The target is large ribosomal subunit protein eL18 from a Candidatus Woesearchaeota archaeon.

Target sequence: MKPKTRKTDEGLLRLIRELKKTSNKENVNIWKAVAQNLEKPTRKRANVNLYKIDKYAKDNEYIIVPGKVLGVGEISKNINIAAYKFSDSAKSKVKNKMSIQELLRKNPKGNKTRIII

Starting minibinder sequence: QQQQGGQQQQEEQYRMKLMMEMMQEYLADEDDDDDAEEEQAERELKELPPKHSNLVMKMWEQVKRIKRRQRKRRRKRKRKRKRHHQ

Predicted starting complex, target first:
């Protein structure tokens, strides 16, 4: 009974719709992949700690976590992280962070962007 | 021997730091799914160097007990506080 009709679900549904719309408009698959991951039940969505993001990311990338970024570890690389949620500790440790919606609007073609799960 | 031990000891200390941070993160986070965050923490504890310290695994079991008590108390109290919006 974890997934329920809640007020936050309306915001999530709107984001998912916007992602799919932009994916079709710009003819890029990355936003559709993000949307599909966000459609998963909360238990199945990504939960990714900073040390894993830092391990796999490359400098000057946009990183999307279609879920929650957790605060274990540090980010040493010059990257921008977009996620659906950030834990409080992750918020304090990540300087270049944004929502997925902000990244979508800033970089609708998805250049230099990849998903880390 | 000791040069090799120095590098391994530094990596061990770093991984211990990560495990302690993970437990702190788990206890502090009130806004996540109870099951999902616990499952993620257990996966990461198992991916880091083995709990070659029984102490770390004993700490994790106590952390889980503390979390269950926190959730039980929070469900009784915090429903009234979290409705305040502006």
């Amino acid at each position: 009974m974890k997934p329920k009709t809640r007020k936050t679900d309306e915001g999530l549904l709107r984001l998912i719709r916007e992602l799919k719309k932009t994916s079709n408009k710009e003819n890029v698959n990355i936003w559709k992949a993000v949307a599909q991951n966000l459609e998963k039940p909360t238990r199945k969505r990504a939960n990714v700690n900073l040390y894993k993001i830092d391990k796999y990311a490359k400098d000057n990338e946009y990183i999307i976590v279609p879920g929650k970024v957790l605060g274990v570890g540090e980010i040493s690389k010059n990257i921008n992280i977009a996620a659906y949620k950030f834990s409080d500790s992750a918020k304090s440790k990540v300087k270049n962070k944004m929502s997925i919606q902000e990244l979508l609007r800033k970089n609708p073609k998805g250049n230099k962007t990849r998903i880390i799960i | 021997q000791q040069q090799q031990g120095g590098q391994q000891q530094q990596e061990e200390q770093y991984r211990m730091k990560l495990m302690m941070e993970m437990m702190q993160e788990y206890l502090a986070d009130e806004d996540d799914d109870d099951d999902a965050e616990e499952e993620q923490a257990e996966r990461e504890l198992k991916e880091l160097p083995p709990k070659h310290s029984n102490l770390v695994m004993k700490m994790w079991e106590q952390v889980k007990r503390i979390k269950r008590r926190q959730r039980k108390r929070r469900r009784k109290r915090k429903r009234k506080r979290k409705r305040h919006h502006q």

Every structure and every effect on binding described here comes from a computer model's assessment of the interface, not from measurement.

## Candidate 1

What happens when the starting binder takes E44→H and E47→S in helix 2, together with H52→Y in helix 3?

Prediction: This candidate comes out ahead and becomes the parent sequence, on which further substitutions are made. Binder position 44 gives up its hydrogen bond to target Y51, and none of the new side chains keeps a steady hold on the target. The benefit may be indirect: binder M22 now rests against target Y51, binder Q40 gains a hydrogen bond to target N49, and binder A36 moves from target R43 to N47. No single substitution can be credited.

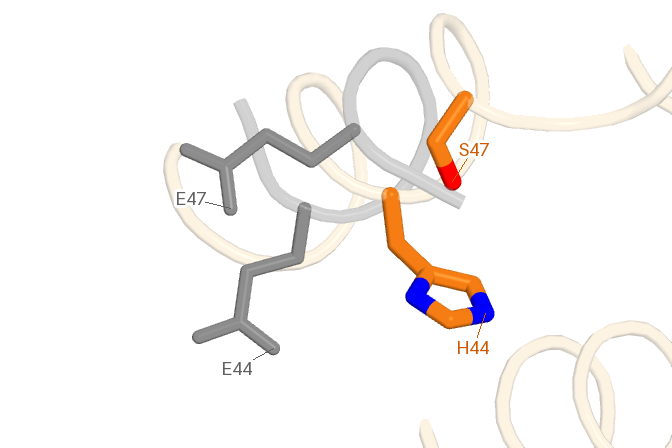
E44→H and E47→S, with the old binder overlaid on the new pose, old side chains gray and new ones orange; target residues, blue in close-ups, are too distant to appear here. Each close-up shows one of several predicted models, with close polar atoms joined by dashes; only those that persist from model to model count as bonds in the text.

## Candidate 2

How does the binder fare with E21→V in helix 1 and D31→L in the following loop?

Prediction: Modelled binding is sharply reduced, and the binder can no longer be placed reliably. In the parent sequence, E21 lies against target V72, hydrogen-bonds to the backbone of target G73 and forms a salt bridge with target K93. Binder D31 pairs with target K68 and K85. Valine and leucine side chains can form neither salt bridges nor hydrogen bonds, a likely cause, though their effects cannot be separated.

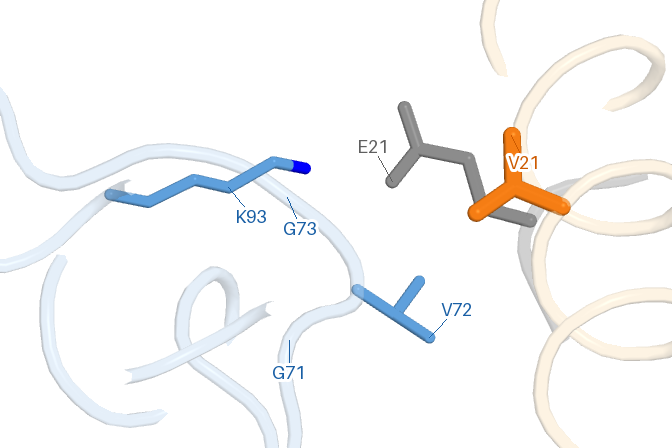
E21→V, overlaid on the parent's pose, beside target G71, V72, G73 and K93.

## Candidate 3

What does D33→L, in the binder's loop, do on its own?

Prediction: The candidate falls far behind, with no dependable binding arrangement. The parent's D33 sits against target T42, a modest contact that does not explain so large an effect. Aspartate may support the loop's shape or suit the positively charged target surface nearby in a way that leucine cannot.

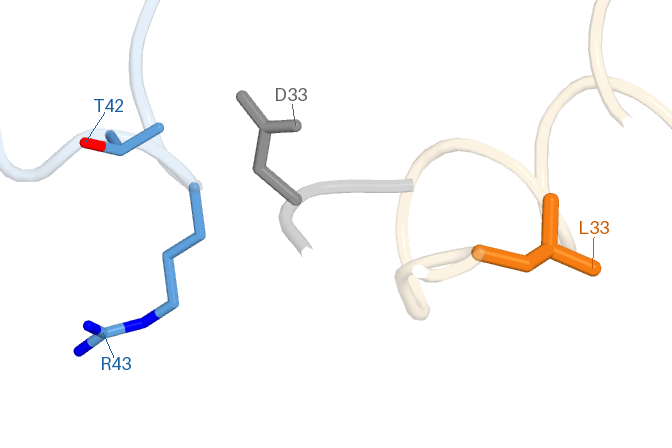
D33→L, overlaid on the parent's pose, with target T42 and R43.

## Candidate 4

What follows from E21→Q, which replaces an acid in the binder's helix 1 with an amide of similar size?

Prediction: Computed binding is reduced. Binder Q21 still touches target V72 but loses the hydrogen bond to the target's G73 backbone and the salt bridge to its K93. The binder shifts, and its M22 leaves target Y51. New salt bridges, from binder D33 to target K85 and from binder E37 to target K68, apparently do not make up for this rearrangement.

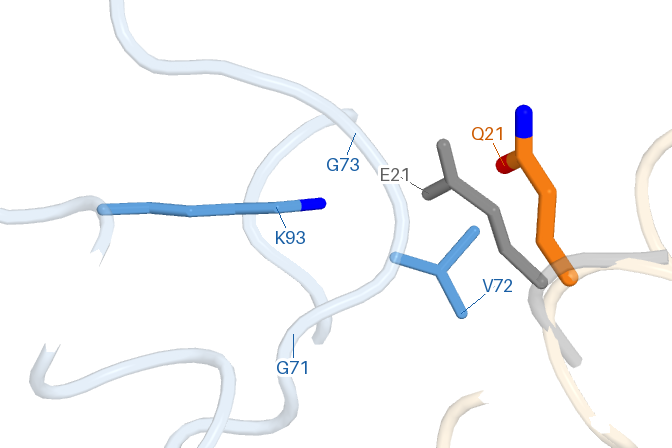
E21→Q beside target G71, V72, G73 and K93.

## Candidate 5

How do L18→I and E25→D in the binder's helix 1 combine with Q40→L in helix 2?

Prediction: They come out behind the parent sequence. Binder I18 keeps the contacts with target Y51 and V72. Binder D25 still hydrogen-bonds to the target's G71 backbone and S89, but this shorter acid misses target S87 and L70. Binder L40 only leans on target N47, whereas glutamine hydrogen-bonds to that residue's backbone and to target N49.

As the pose moves, binder D34 gains target K68 and binder A36 meets target R43, but binder E21 loses its polar contacts and binder M22 leaves target Y51. The thinner hydrogen-bond network is a plausible cause.

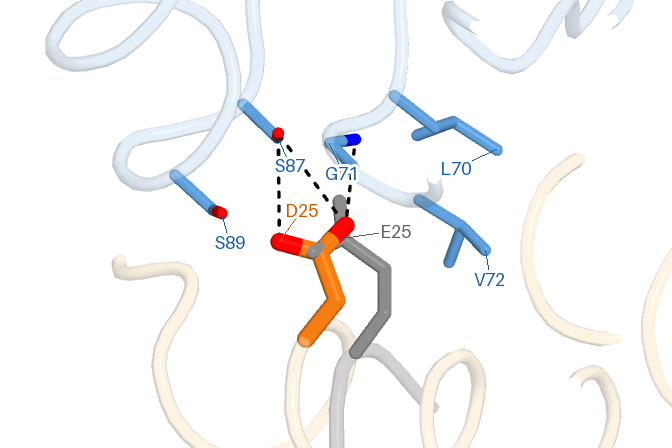
E25→D with target L70, G71, V72, S87 and S89.

## Candidate 6

What is the effect of L18→F and E25→P, both in the binder's helix 1?

Prediction: Expected binding drops steeply, and no trustworthy pose emerges. The parent's L18 nestles against target Y51 and V72, while its E25 touches target L70 and hydrogen-bonds to the target's G71 backbone, S87 and S89. Proline cannot supply those bonds and tends to bend a helix, and phenylalanine needs more room than leucine. Either change could be responsible.

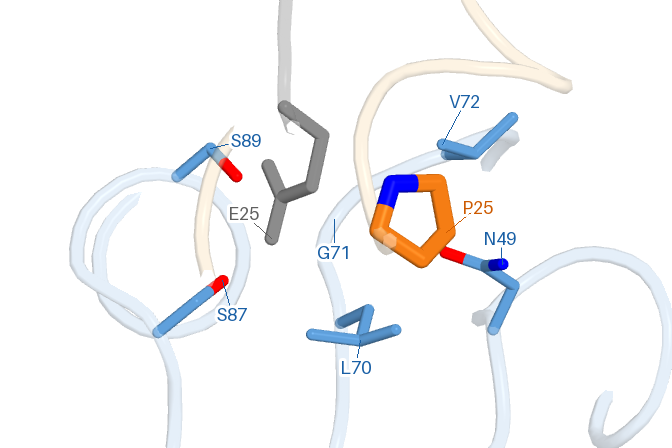
E25→P, overlaid on the parent's pose, with target N49, L70, G71, V72, S87 and S89.

## Candidate 7

Where does the binder stand with M22→W in helix 1, plus A36→T and Q40→W in helix 2?

Prediction: It trails the parent sequence. Binder M22 fits against target Y51 and V72, whereas W22 only grazes V72. Binder positions 36 and 40 both let go of target N47, and position 40 also loses target N49. In the shifted pose, binder S47 reaches target N49 and Y51 and binder P49 meets that tyrosine, but binder L18 and E37 leave target Y51 and L70, respectively. The larger side chains may not fit the original arrangement.

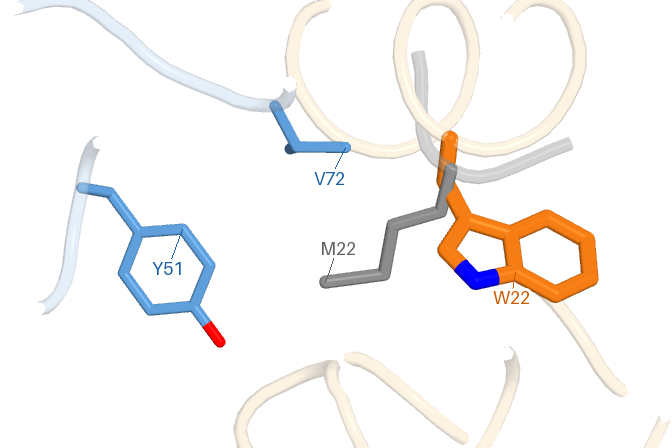
M22→W beside target Y51 and V72.

## Candidate 8

What if the binder carries E25→R in helix 1, D33→E in the loop and E37→A in helix 2?

Prediction: Binding is reduced in the model. Binder R25 lies against target V72 and S89 without glutamate's hydrogen bonds, and it brings a positive charge close to target K93. The small binder A37 hardly reaches target L70. Binder E33 leaves target T42 to pair with target K68 and K85, but the pose shifts, breaking the bridges from binder D29 to the first lysine and binder D31 to the second. Binder Q40 also loses target N49. Lost hydrogen bonds and charge repulsion probably both contribute.

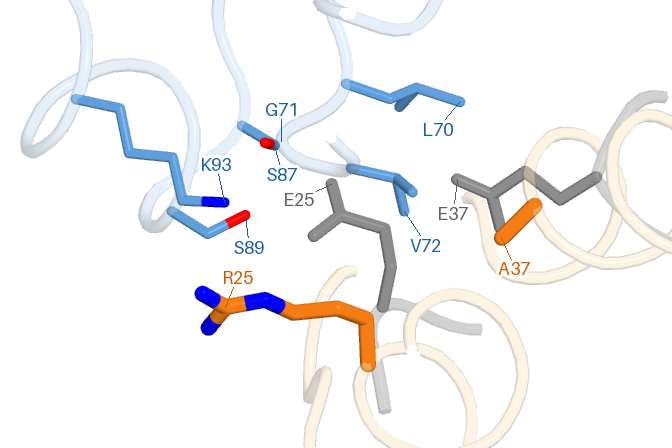
E25→R and E37→A with target L70, G71, V72, S87, S89 and K93.

## Candidate 9

How does the binder respond to M22→E in helix 1 and Q40→R in helix 2?

Prediction: This pair comes out behind. Binder E22 merely brushes target N49, Y51 and V72, suggesting that a charged group is a poor substitute for methionine on this largely nonpolar patch. Binder R40 rests on target N47 and L70 but lacks glutamine's hydrogen bonds. The binder moves, gaining a salt bridge from its E37 to target K68, while its E21 loses target G73 and K93 and its E25 loses the bond to target S89.

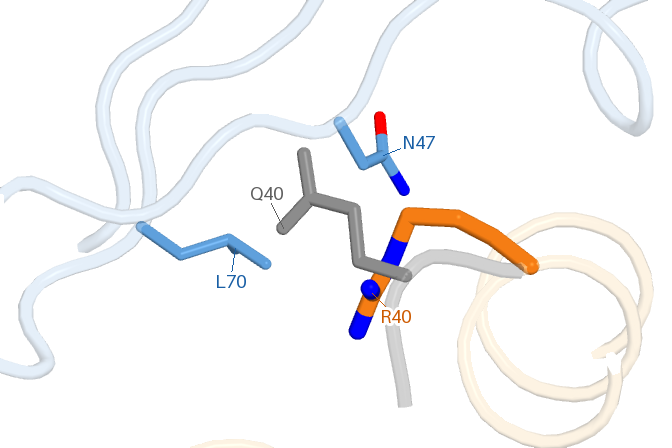
Q40→R, with the old binder overlaid on the new pose, beside target N47 and L70.

## Candidate 10

What comes of L18→M in the binder's helix 1, D33→E in its loop and E37→M in helix 2?

Prediction: Modelled binding is reduced. Binder M18 keeps target Y51 but not V72, and binder E33 loses target T42 without finding another steady partner. Binder M37 preserves the contact with target L70, while binder Q40 loses its bond to the target's N47 backbone. Several small losses may add up here.

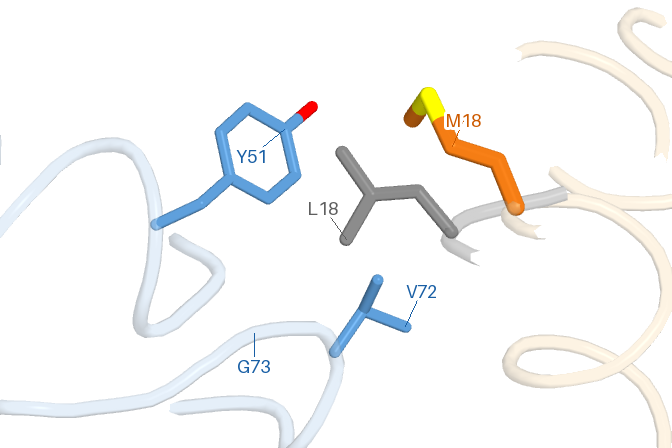
L18→M beside target Y51, V72 and G73.

## Candidate 11

What does E37→Q alone do in the binder's helix 2?

Prediction: Computed binding is improved, and Q37 joins the parent sequence. Both side chains lie against target L70, so the contacts do not explain the gain. One possibility is that a neutral amide is less costly than a charged carboxylate to shield from water beside a leucine.

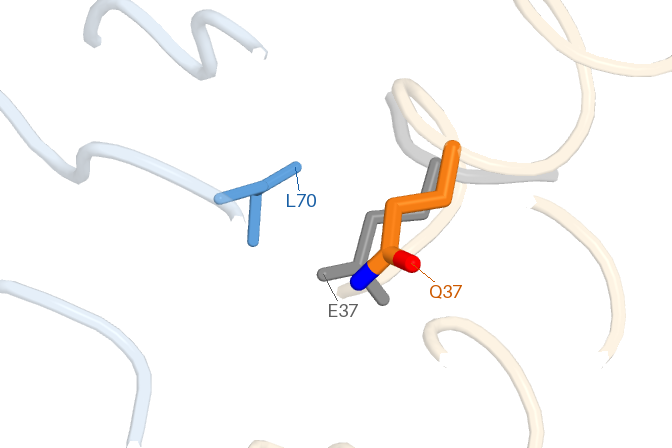
E37→Q beside target L70.

## Candidate 12

With Q37 in the binder, how does E21→Q in helix 1 fare?

Prediction: Expected binding is essentially unchanged, and the parent sequence keeps E21. This time binder Q21 retains both the contact with target V72 and the bond to the target's G73 backbone, and a hydrogen bond to target K93 replaces the salt bridge. In this parent, E21 also sits near the negatively charged target E74, so removing its charge may relieve repulsion as well as sacrifice attraction.

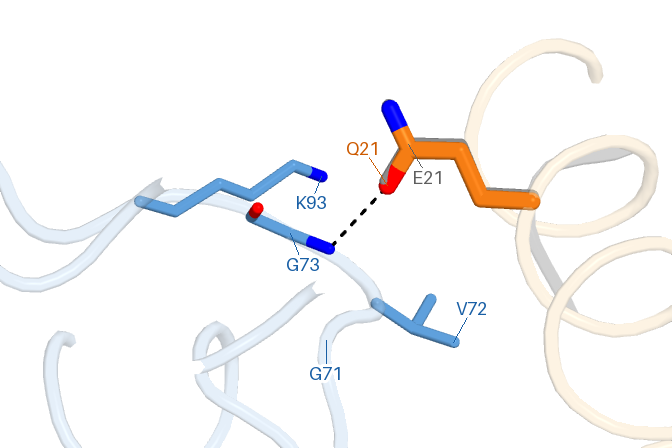
E21→Q with target G71, V72, G73 and K93.

## Candidate 13

What happens with Y14→H, earlier along the binder's helix 1?

Prediction: The candidate comes out behind. Binder Y14 only skims target Y51, and histidine makes no lasting contact with the target. So faint a contact does not fully explain the result, though the larger ring may help cover the edge of the nonpolar patch.

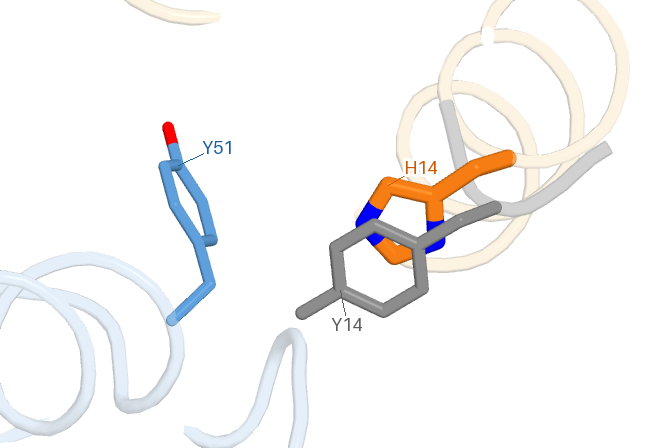
Y14→H near target Y51.

## Candidate 14

How do Y14→M and M22→I act together in the binder's helix 1?

Prediction: They put the candidate far behind, leaving its placement on the target uncertain. The parent's Y14 lightly touches target Y51, and its M22 lies across target Y51 and V72. Isoleucine is shorter than methionine and branches near the backbone, so it may fit that surface poorly. Losing the tyrosine could also contribute, as candidate 13 suggests.

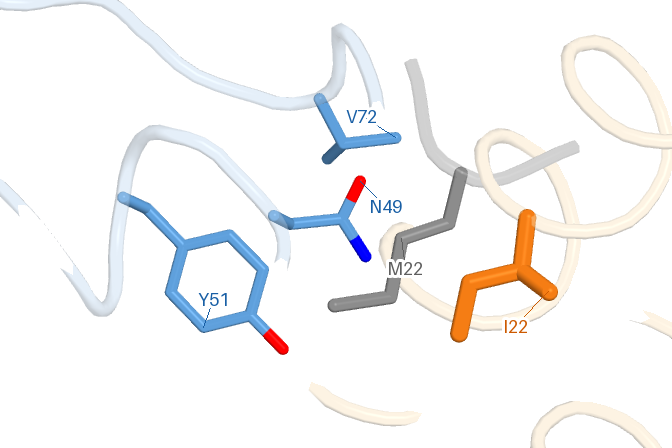
M22→I beside target N49, Y51 and V72.

## Candidate 15

What results from D29→N in the binder's loop and D34→G at the start of helix 2?

Prediction: Binding is improved in the model, and both substitutions enter the parent sequence. Binder N29 holds target K68 through a hydrogen bond in place of a salt bridge, while binder position 34 has no steady partner before or after. Nearby, binder D31 settles against target K85, and binder D33 gains a salt bridge to target K68. Less crowding of negative charges, or glycine's flexibility, may let the remaining acids meet the lysines more easily.

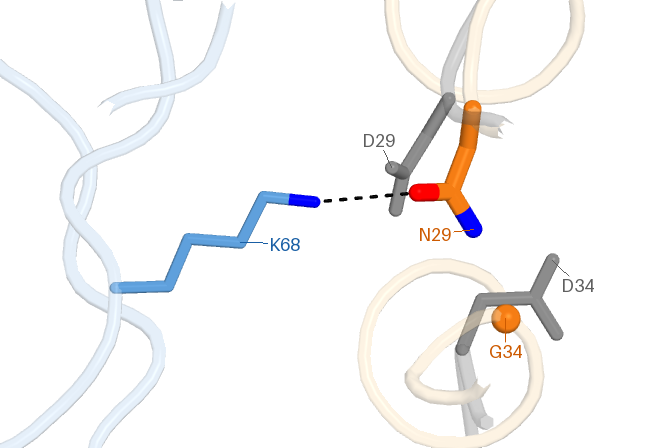
D29→N and D34→G with target K68.

## Candidate 16

What does E21→Q in helix 1 do when the binder also carries N29 and G34?

Prediction: It comes out about level with the parent sequence, so E21 stays. Binder Q21 keeps its contact with target V72 and its bond to the target's G73 backbone. The attraction to target K93 and the like-charge encounter with target E74 both disappear, and the two may roughly cancel.

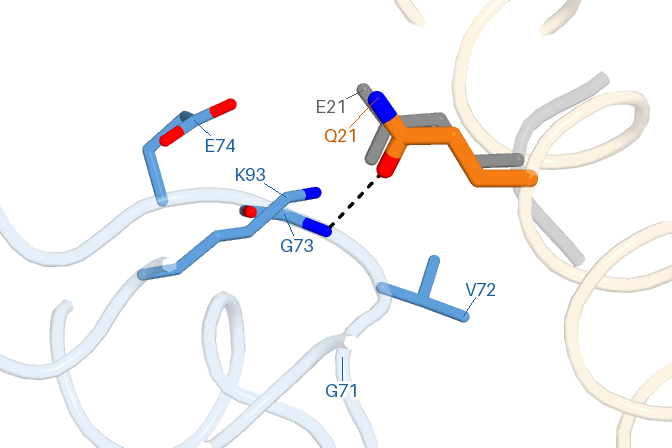
E21→Q beside target G71, V72, G73, E74 and K93.

## Candidate 17

How does the binder fare with A36→G in helix 2?

Prediction: Computed binding is reduced. The methyl group of binder A36 rests on target N47, and glycine loses this contact. Binder D31 also stops nestling against target K85, and binder D33 loses its bridge to target K68. Glycine may loosen the helix here and unsettle the neighboring loop.

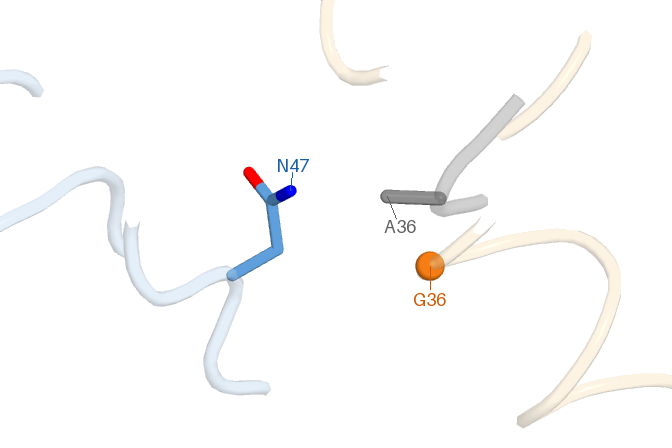
A36→G beside target N47.

## What does this target want from a binder?

The best design overall is candidate 15, which comes out far ahead of the start in the prediction and has a confidently modelled interface. It carries D29→N, D34→G, E37→Q, E44→H, E47→S and H52→Y.

Final sequence: QQQQGGQQQQEEQYRMKLMMEMMQEYLANEDDDGDAQEEQAERHLKSLPPKYSNLVMKMWEQVKRIKRRQRKRRRKRKRKRKRHHQ

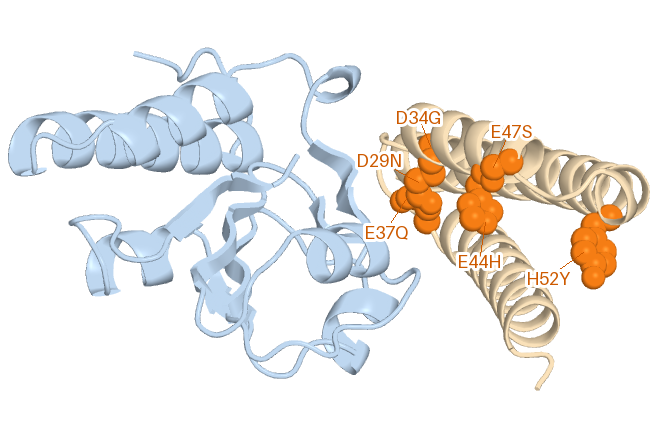
The whole final complex, with the target pale blue, the binder pale orange and side chains that differ from the start as orange spheres.

On the binder's helix 1, the predictions favor nonpolar L18 and M22 against target Y51 and V72, with binder Y14 at the edge. Binder E25 has the reach to hydrogen-bond to the target's G71 backbone, S87 and S89. Binder position 21 suits glutamate, and glutamine matches it in the backgrounds where the bond to the target's G73 backbone survives, suggesting that this bond matters more than the charge.

In the binder's loop, the favored arrangement is acidic D31 and D33 facing the target's K68 and K85 patch, flanked by neutral binder N29 and G34. On helix 2, it is a small A36 against target N47, a neutral Q37 against target L70, and the amide of Q40 bonding to target N47 and N49.

The predictions disfavor leucine at binder position 33, histidine at 14 and glycine at 36. Substitutions tried only in combination also argue against nonpolar replacements at binder positions 21 and 31, a shorter acid, positive charge or proline at 25, reshaping 18 or 22, and giving up the amide at 40. Salt bridges gained in a shifted pose do not appear to repay the loss of the established packing and hydrogen bonds.